# Reading the surface of VapC, one swap at a time

A phenylalanine sits in a loop on the surface of the ribonuclease VapC from Burkholderiales, an oily ring at a site otherwise rich in charged side chains. Against this site lies a two-helix minibinder of 63 residues.

The target sequence: MSLVHIDTSVLAKRYLHEPGSGEVDAMLAREDLRFGISDLVLVEMESIVARRRREPGGSAIDAAAIRLRLDGDLRTGFFHIVTLNASVLAEAQRLIAEASGGLSTLDSLHLASACTSGANILATDDRQLGRAARAVGLDVISFI

The starting binder: MNLRRRYRRAMAQAVRKYIRRLEKAKKSSKDYKEYERKEEEAWDEYIRKEVKIQEEMLRERRR

The two are predicted to dock like this:
Amino acid sequence: MSLVHIDTSVLAKRYLHEPGSGEVDAMLAREDLRFGISDLVLVEMESIVARRRREPGGSAIDAAAIRLRLDGDLRTGFFHIVTLNASVLAEAQRLIAEASGGLSTLDSLHLASACTSGANILATDDRQLGRAARAVGLDVISFI
Amino acid sequence: MNLRRRYRRAMAQAVRKYIRRLEKAKKSSKDYKEYERKEEEAWDEYIRKEVKIQEEMLRERRR
Repeated sequence: MSLVHIDTSVLAKRYLHEPGSGEVDAMLAREDLRFGISDLVLVEMESIVARRRREPGGSAIDAAAIRLRLDGDLRTGFFHIVTLNASVLAEAQRLIAEASGGLSTLDSLHLASACTSGANILATDDRQLGRAARAVGLDVISFI
Repeated sequence: MNLRRRYRRAMAQAVRKYIRRLEKAKKSSKDYKEYERKEEEAWDEYIRKEVKIQEEMLRERRR
């Protein structure tokens, strides 16, 4: 059973209604896949929601409801949670050092989480992260 | 069947219903404005169902 690691660019489409949300939810409904996320998503999702609420029309976004849905997914075990531990940090450091095209700190932590958890696939809408993932042998799924 | 598997199966059923409603709306809508209205209704119903599934599973986890 394949493990798909999901970065925040894709995960946001589950909790915020935007183009690509239906396709993301269809992936999440596949019973032949397992899904992993980094601890980082808690902070990154909060940042995304706060930004979107400051944009035109953003007052309609119910941040508390989104937190409850994300918390529910975590507490029911919907996602395998990759903790940002010493192993993940060491792998992120190695990935940055070896990346010929550059790799941001946040992207390196998502990629390291995917690698250390044994993921086969990275789901991301970030093109630079997708390229880095392919360079280390992961398949990439995108919703852009 | 364990709690995680039951949750995923229930969510998969909800997602499939939502997807089918989108396909139906795409075929039956005369313009984009009508499609957009039908899509919003389908999304709202899907979210309400998702929340109910989570609430049920969280109650069962607490037992």

The binder's first helix runs past that ring, Phe78, and along the target helix bearing Gly22 and Asp25. Its second helix reaches from the target's His17 to Arg69 and Thr76. Every structure and every change in binding here is computed, and none is measured. Each mutant is built on the working design, the best so far, and compared with it.

## I19M

Binder Ile19, in the first helix, only grazes the target's Gly22. What does methionine do here? The swap is predicted to strengthen binding, and it enters the working design. Met19 settles against Gly22, while binder Met11 picks up the target's Asp25. Glycine leaves a patch of helix backbone uncovered, which a long, flexible side chain probably reaches more easily.

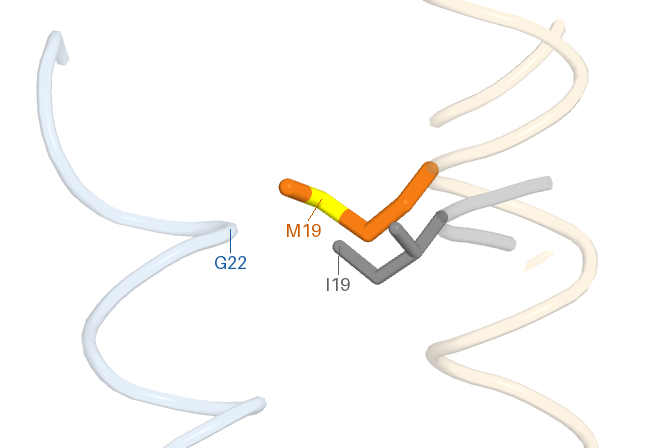
I19M beside Gly22, with the old side chain gray, the new one orange and target residues blue. Throughout, dashed lines are the polar contacts of just the one model drawn; the text goes by what most predictions agree on, which may be fewer bonds.

## V15T

A turn earlier, Val15 rests on the target's Asp25 and Ala26. Can threonine, similar in shape, stand in? The mutant is predicted to bind worse. Thr15 keeps Asp25 but trades Ala26 for Ala29, and binder Met11 slips off the target's Asp25 and Leu28. A hydroxyl likely suits this alanine-lined patch less than a methyl does.

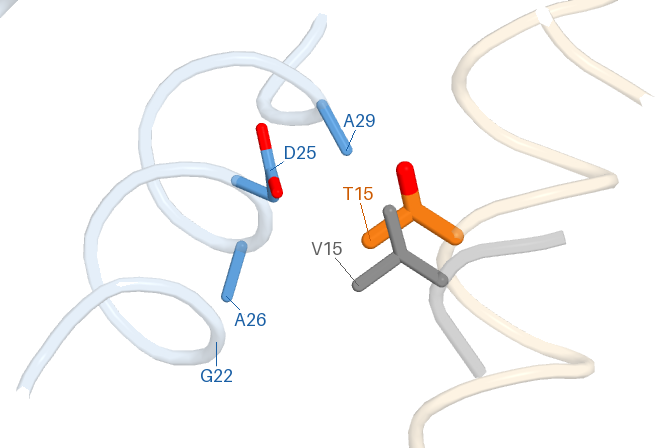
V15T with target Gly22, Asp25, Ala26 and Ala29.

## W43S

Trp43, in the second helix, lies across the target's His17 and Ser21. What happens with serine? Binding is predicted to weaken sharply, and the binder can no longer be placed reliably. Presumably the broad indole covers a surface that serine cannot.

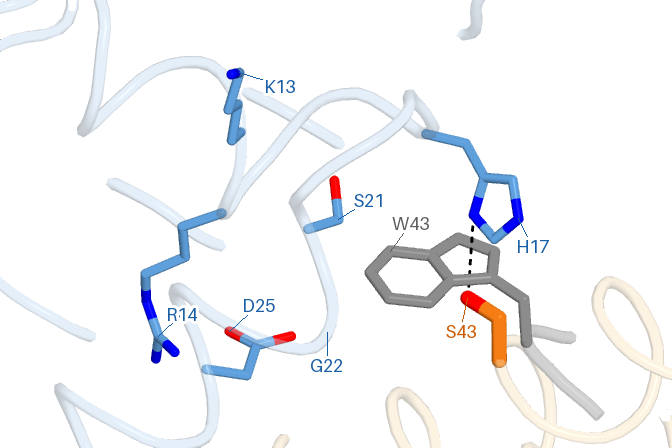
W43S near target His17 and Ser21.

## Y18S/R61S

Tyr18 in the first helix leans on the target's Gly22. Arg61, at the end of the second, touches the target's Arg75 and Thr76 and hydrogen-bonds to the Arg75 backbone. How do two serines fare? The pair is computed to be unfavorable. Neither keeps a steady contact, and binder Arg9 loses its salt bridge to target Glu31. Both may be too short, but their effects cannot be separated.

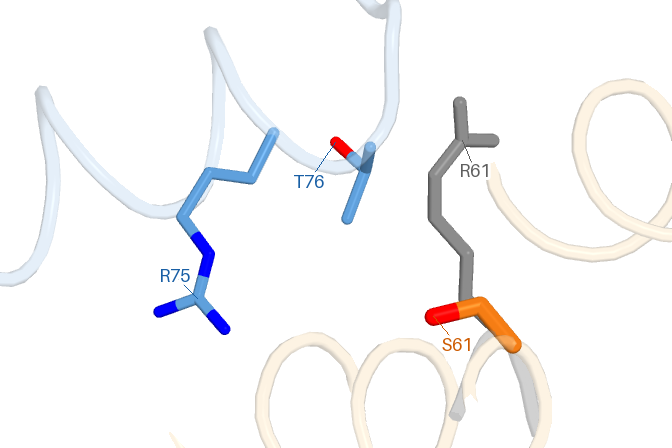
R61S with target Arg75 and Thr76.

## Y7H

Tyr7, in the first helix, meets the target's Phe78 and hydrogen-bonds to its Arg14 and Asp73. Does a smaller ring matter? The swap is predicted to be harmless, though without a gain it is not kept. His7 has no lasting target contact, so the tyrosine's hydrogen bonds seem to contribute less than their appearance suggests.

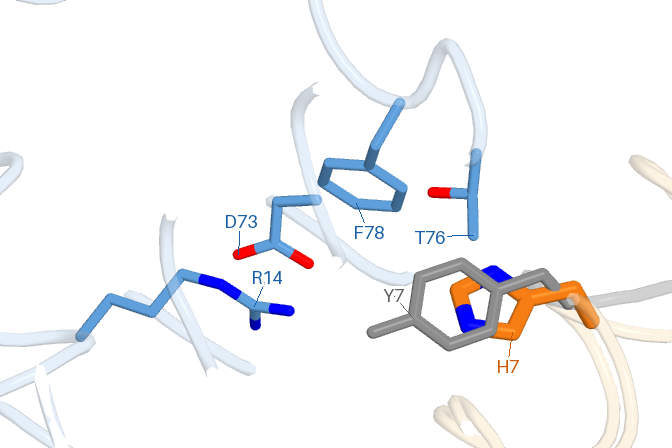
Y7H with target Arg14, Asp73, Thr76 and Phe78.

## W43H

Could histidine take over the binder tryptophan's place on the target's His17 and Ser21? This mutant is predicted to bind far worse, with no trustworthy model of the complex. Aromaticity alone appears insufficient: imidazole is smaller and more polar than indole.

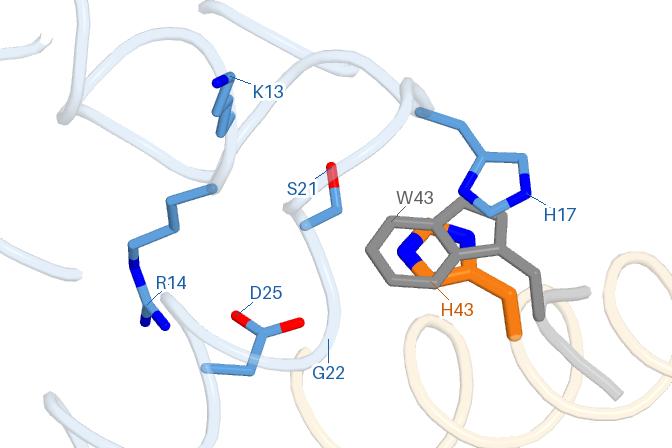
W43H near target His17 and Ser21.

## A12W/I47S

Ala12 in the first helix just brushes the target's Ala29, and Ile47 in the second just brushes its Arg69. What comes of enlarging one and shrinking the other? The combination is predicted to be very harmful, leaving the binder's position uncertain. Tryptophan may crowd the target, or serine may remove nonpolar support; this mutant cannot tell them apart.

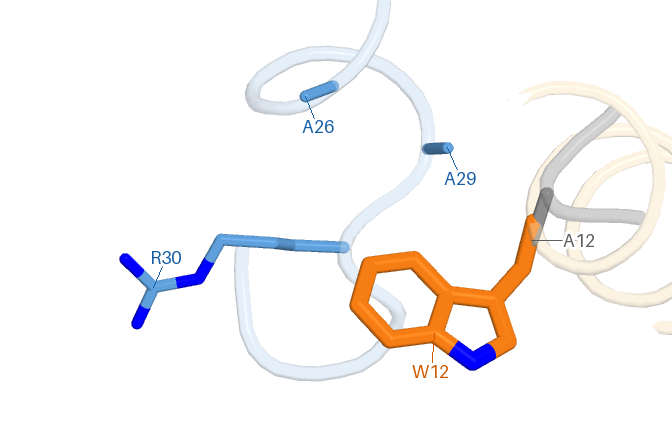
A12W with target Ala26, Ala29 and Arg30.

## L58F

Late in the second helix, Leu58 sits against the target's Arg75 and Thr76. What does an aromatic ring change? It is predicted to weaken binding. Phe58 retains Arg75 but loses Thr76, which suggests that the flat ring fits this spot less well than leucine.

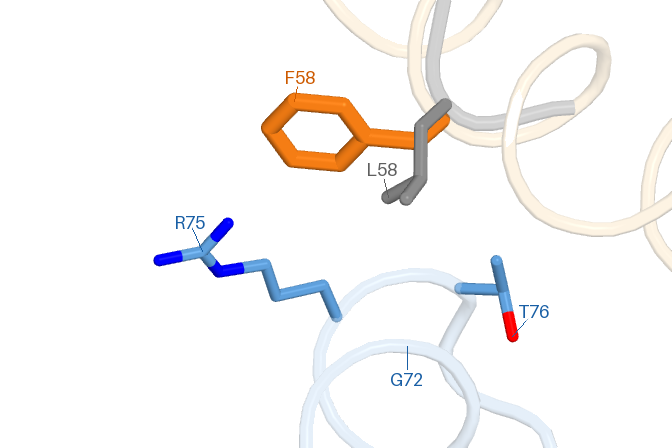
L58F with target Gly72, Arg75 and Thr76.

## R8E

From the first helix, Arg8 lies against the target's Phe35 and Phe78 and hydrogen-bonds to the backbone of its Arg30 and Leu33. What if the charge is reversed? The swap is computed to be highly unfavorable, and no dependable binding geometry emerges. Glutamate cannot donate hydrogen bonds to backbone carbonyls, and it would put negative charge near target Glu31. Either could explain the drop.

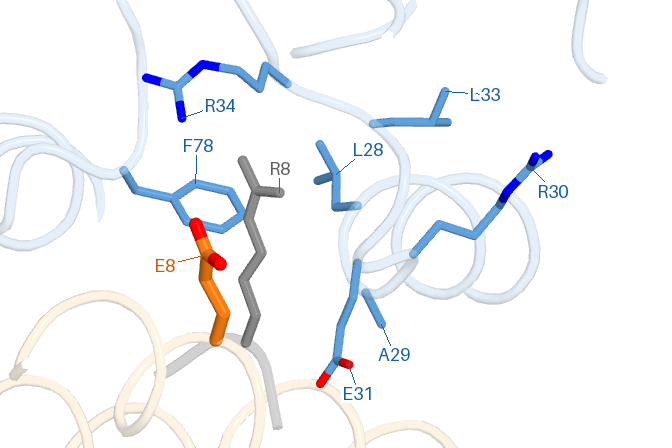
R8E among target Arg30, Glu31, Leu33 and Phe78.

## I47A

Binder Ile47 makes only glancing contact with the target's Arg69. Will alanine do? Binding is predicted to weaken greatly, and the model cannot settle on a placement. So light a contact does not explain this; perhaps isoleucine supports neighboring side chains or the binder's fold. Shrinking position 47 may also have been enough to undo A12W/I47S.

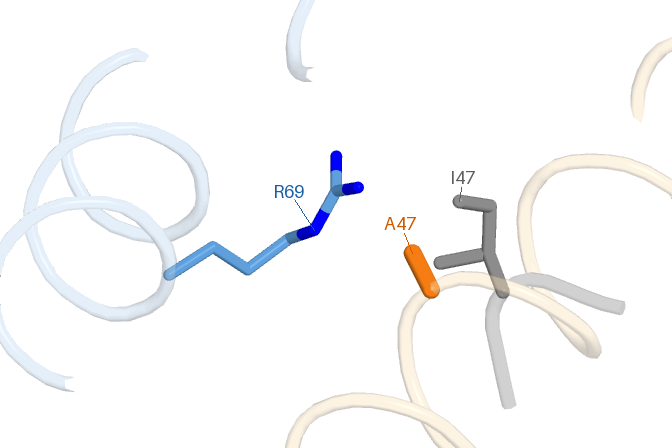
I47A beside target Arg69.

## L58Q

Binder Leu58 offers a nonpolar face to the target's Arg75 and Thr76. How does an amide compare? The mutant is predicted to bind worse, even though Gln58 hydrogen-bonds to Arg75 and still touches Thr76. Taken with L58F, this hints that the spot prefers both leucine's shape and its greasiness.

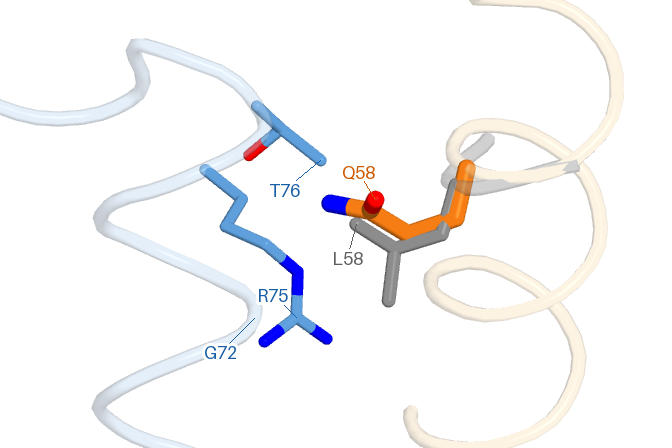
L58Q with target Gly72, Arg75 and Thr76.

## R9N

Arg9, in the first helix, lies along the target's Glu31 and forms a salt bridge with it. Is asparagine a substitute? The change is predicted to be harmful. Asn9 hardly reaches Glu31, and the lost charge pairing is the likely cost.

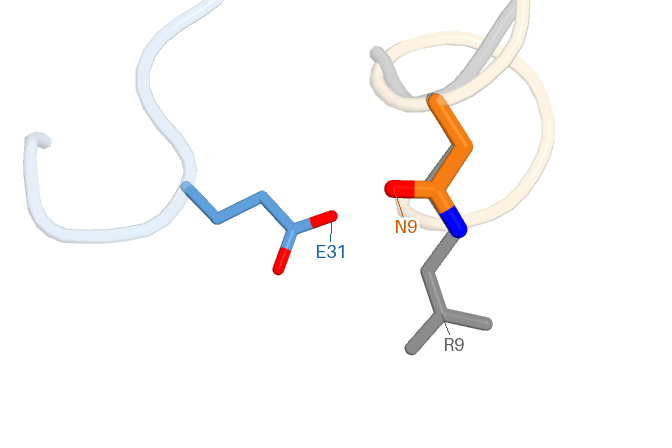
R9N beside target Glu31.

## Q54E

In the second helix, Gln54 covers the target's Gly72 and hydrogen-bonds to its Asp73 and the Arg69 backbone. What about glutamate, nearly identical in shape? The swap is predicted to weaken binding severely, and the complex loses any well-defined arrangement. It replaces a hydrogen-bond donor with a negative charge beside Asp73, probably turning attraction into repulsion.

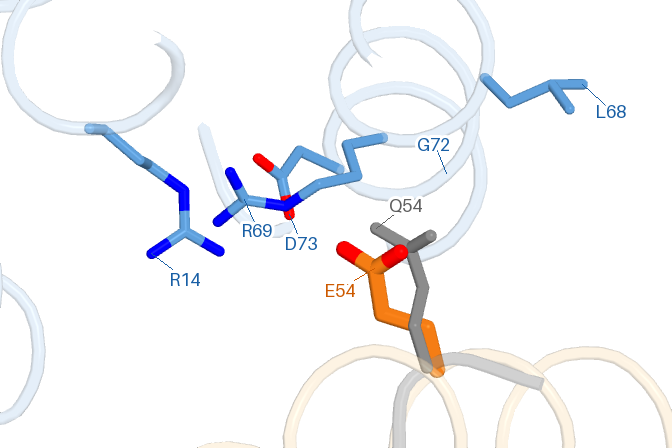
Q54E with target Arg69, Gly72 and Asp73.

## W43T

Where binder Trp43 spans the target's His17 and Ser21, how does branched threonine do? It is computed to be strongly unfavorable, with no convincing placement on the target. Serine, histidine and threonine together suggest that this position needs a large, mostly nonpolar surface.

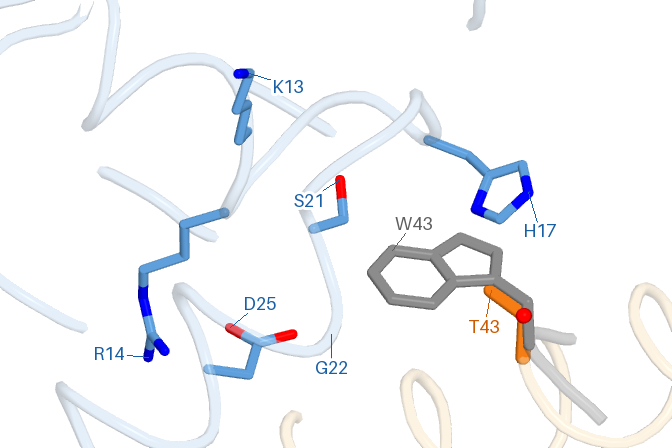
W43T near target His17 and Ser21.

## E39S

Glu39, a turn before Trp43, hydrogen-bonds to the target's His17. What follows from shortening it to serine? This mutant is predicted to bind far better and becomes the working design. Ser39 scarcely touches His17, but binder Tyr18 and Glu40 now both hydrogen-bond to it. The small residue plausibly makes room for better-placed partners. Removing a negative charge may also help.

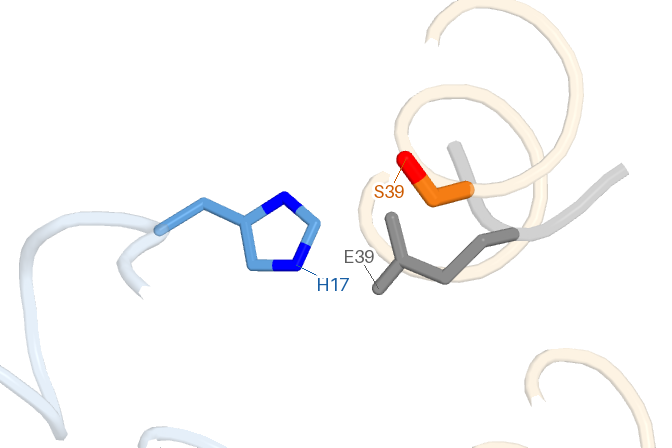
E39S beside target His17.

## I47V

In the updated working design, Ile47 rests against the target's Arg69. Does one carbon fewer make a difference? Predicted binding is essentially unchanged, and isoleucine stays. Val47 still meets Arg69. Given the alanine result, a branched nonpolar side chain seems to be what matters.

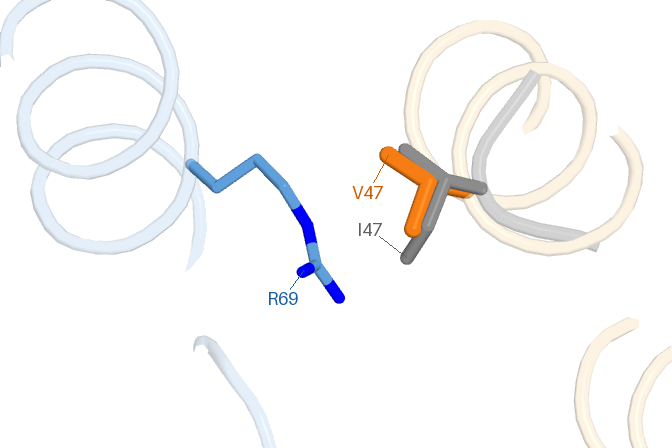
I47V beside target Arg69.

## R5Q

Early in the first helix, Arg5 touches the target's Glu31. What does neutral glutamine do? The swap is predicted to be harmless, with no benefit, and is set aside. Gln5 all but loses the contact. Unlike Arg9, this arginine has no salt bridge to give up in the working design, which may explain the tolerance.

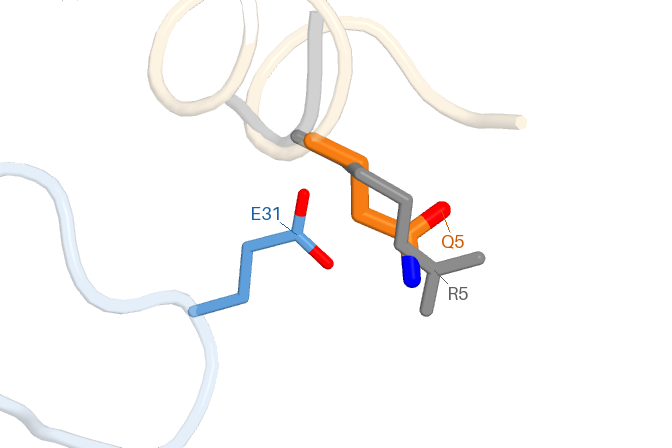
R5Q beside target Glu31.

## R8D/Y18F

Binder Arg8 touches the target's Ala29, Phe35 and Phe78 and bonds to the backbone of Arg30 and Leu33. Binder Tyr18 rests on target Gly22 and hydrogen-bonds to His17. How do aspartate and phenylalanine fare together? The pair is predicted to be severely harmful, and no credible complex results. R8E makes the acid at position 8 the likelier cause, but the lost tyrosine hydroxyl is never tested alone.

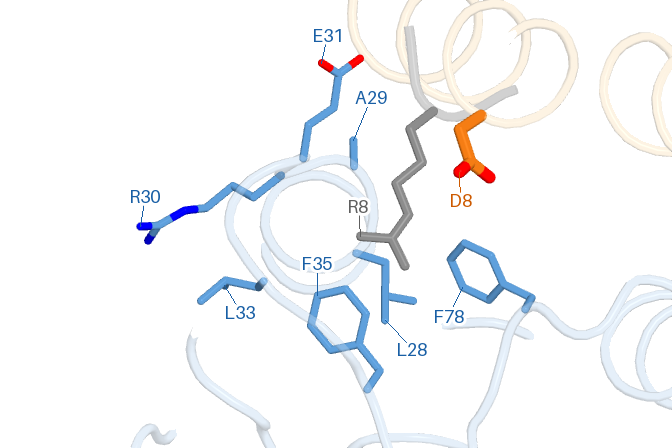
R8D among target Arg30, Leu33, Phe35 and Phe78.

## E50M/R61Q

Glu50, midway along the second helix, forms salt bridges with the target's Arg14 and Arg69 while lying near its negative Asp73. Binder Arg61 touches target Thr76 and hydrogen-bonds to the backbone there and at Arg75. What happens when both become neutral? The pair is predicted to strengthen binding and is carried forward.

Met50 only skims Arg14, and Gln61 keeps the Thr76 contact and backbone bond. Elsewhere, binder Arg5 gains a salt bridge to target Glu31, and Trp43 reaches target Leu16. Less repulsion near Asp73 or Arg75 might outweigh the lost bridges, but neither swap can be credited alone.

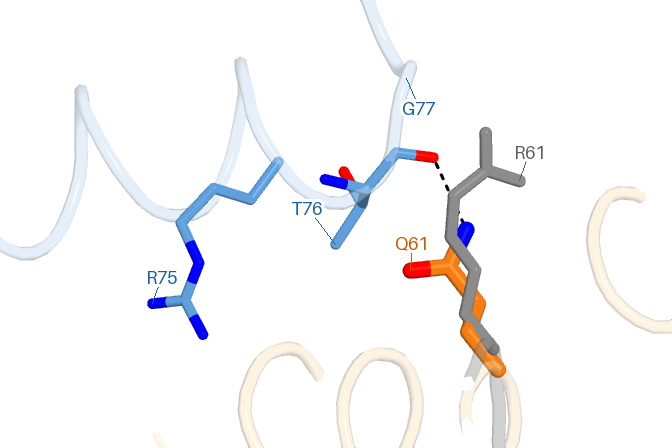
R61Q with target Arg75, Thr76 and Gly77.

## The final design

The best design overall carries I19M/E39S/E50M/R61Q. It is predicted to bind far better than the starting binder, with a confidently modelled interface.

Its sequence: MNLRRRYRRAMAQAVRKYMRRLEKAKKSSKDYKEYERKSEEAWDEYIRKMVKIQEEMLREQRR

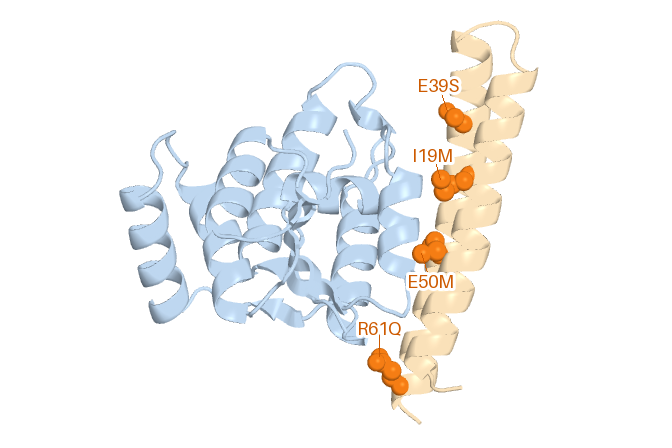
The final complex, with the target pale blue, the binder pale orange and side chains that differ from the start as orange spheres.

## What VapC wants from a binder

The predictions favor three anchors on the binder: arginine at position 8 against the target's Phe35, Phe78 and loop backbone; tryptophan at 43 over its His17 and Ser21; and glutamine at 54 beside its Asp73. Position 47 needs a branched nonpolar residue, either isoleucine or valine.

Around these, they favor Arg9 for the target's Glu31, Val15 and Met19 along its Gly22 helix, and Leu58 against its Arg75 and Thr76. A small serine at 39 leaves target His17 open to binder Tyr18 and Glu40. Met50 and Gln61 are supported only as a pair, while positions 5 and 7 each tolerate the one swap tried.

The swaps to avoid, by these predictions, are acids at 8 or 54, smaller polar residues at 43, alanine at 47, threonine at 15, loss of the charge at 9, and phenylalanine or glutamine at 58.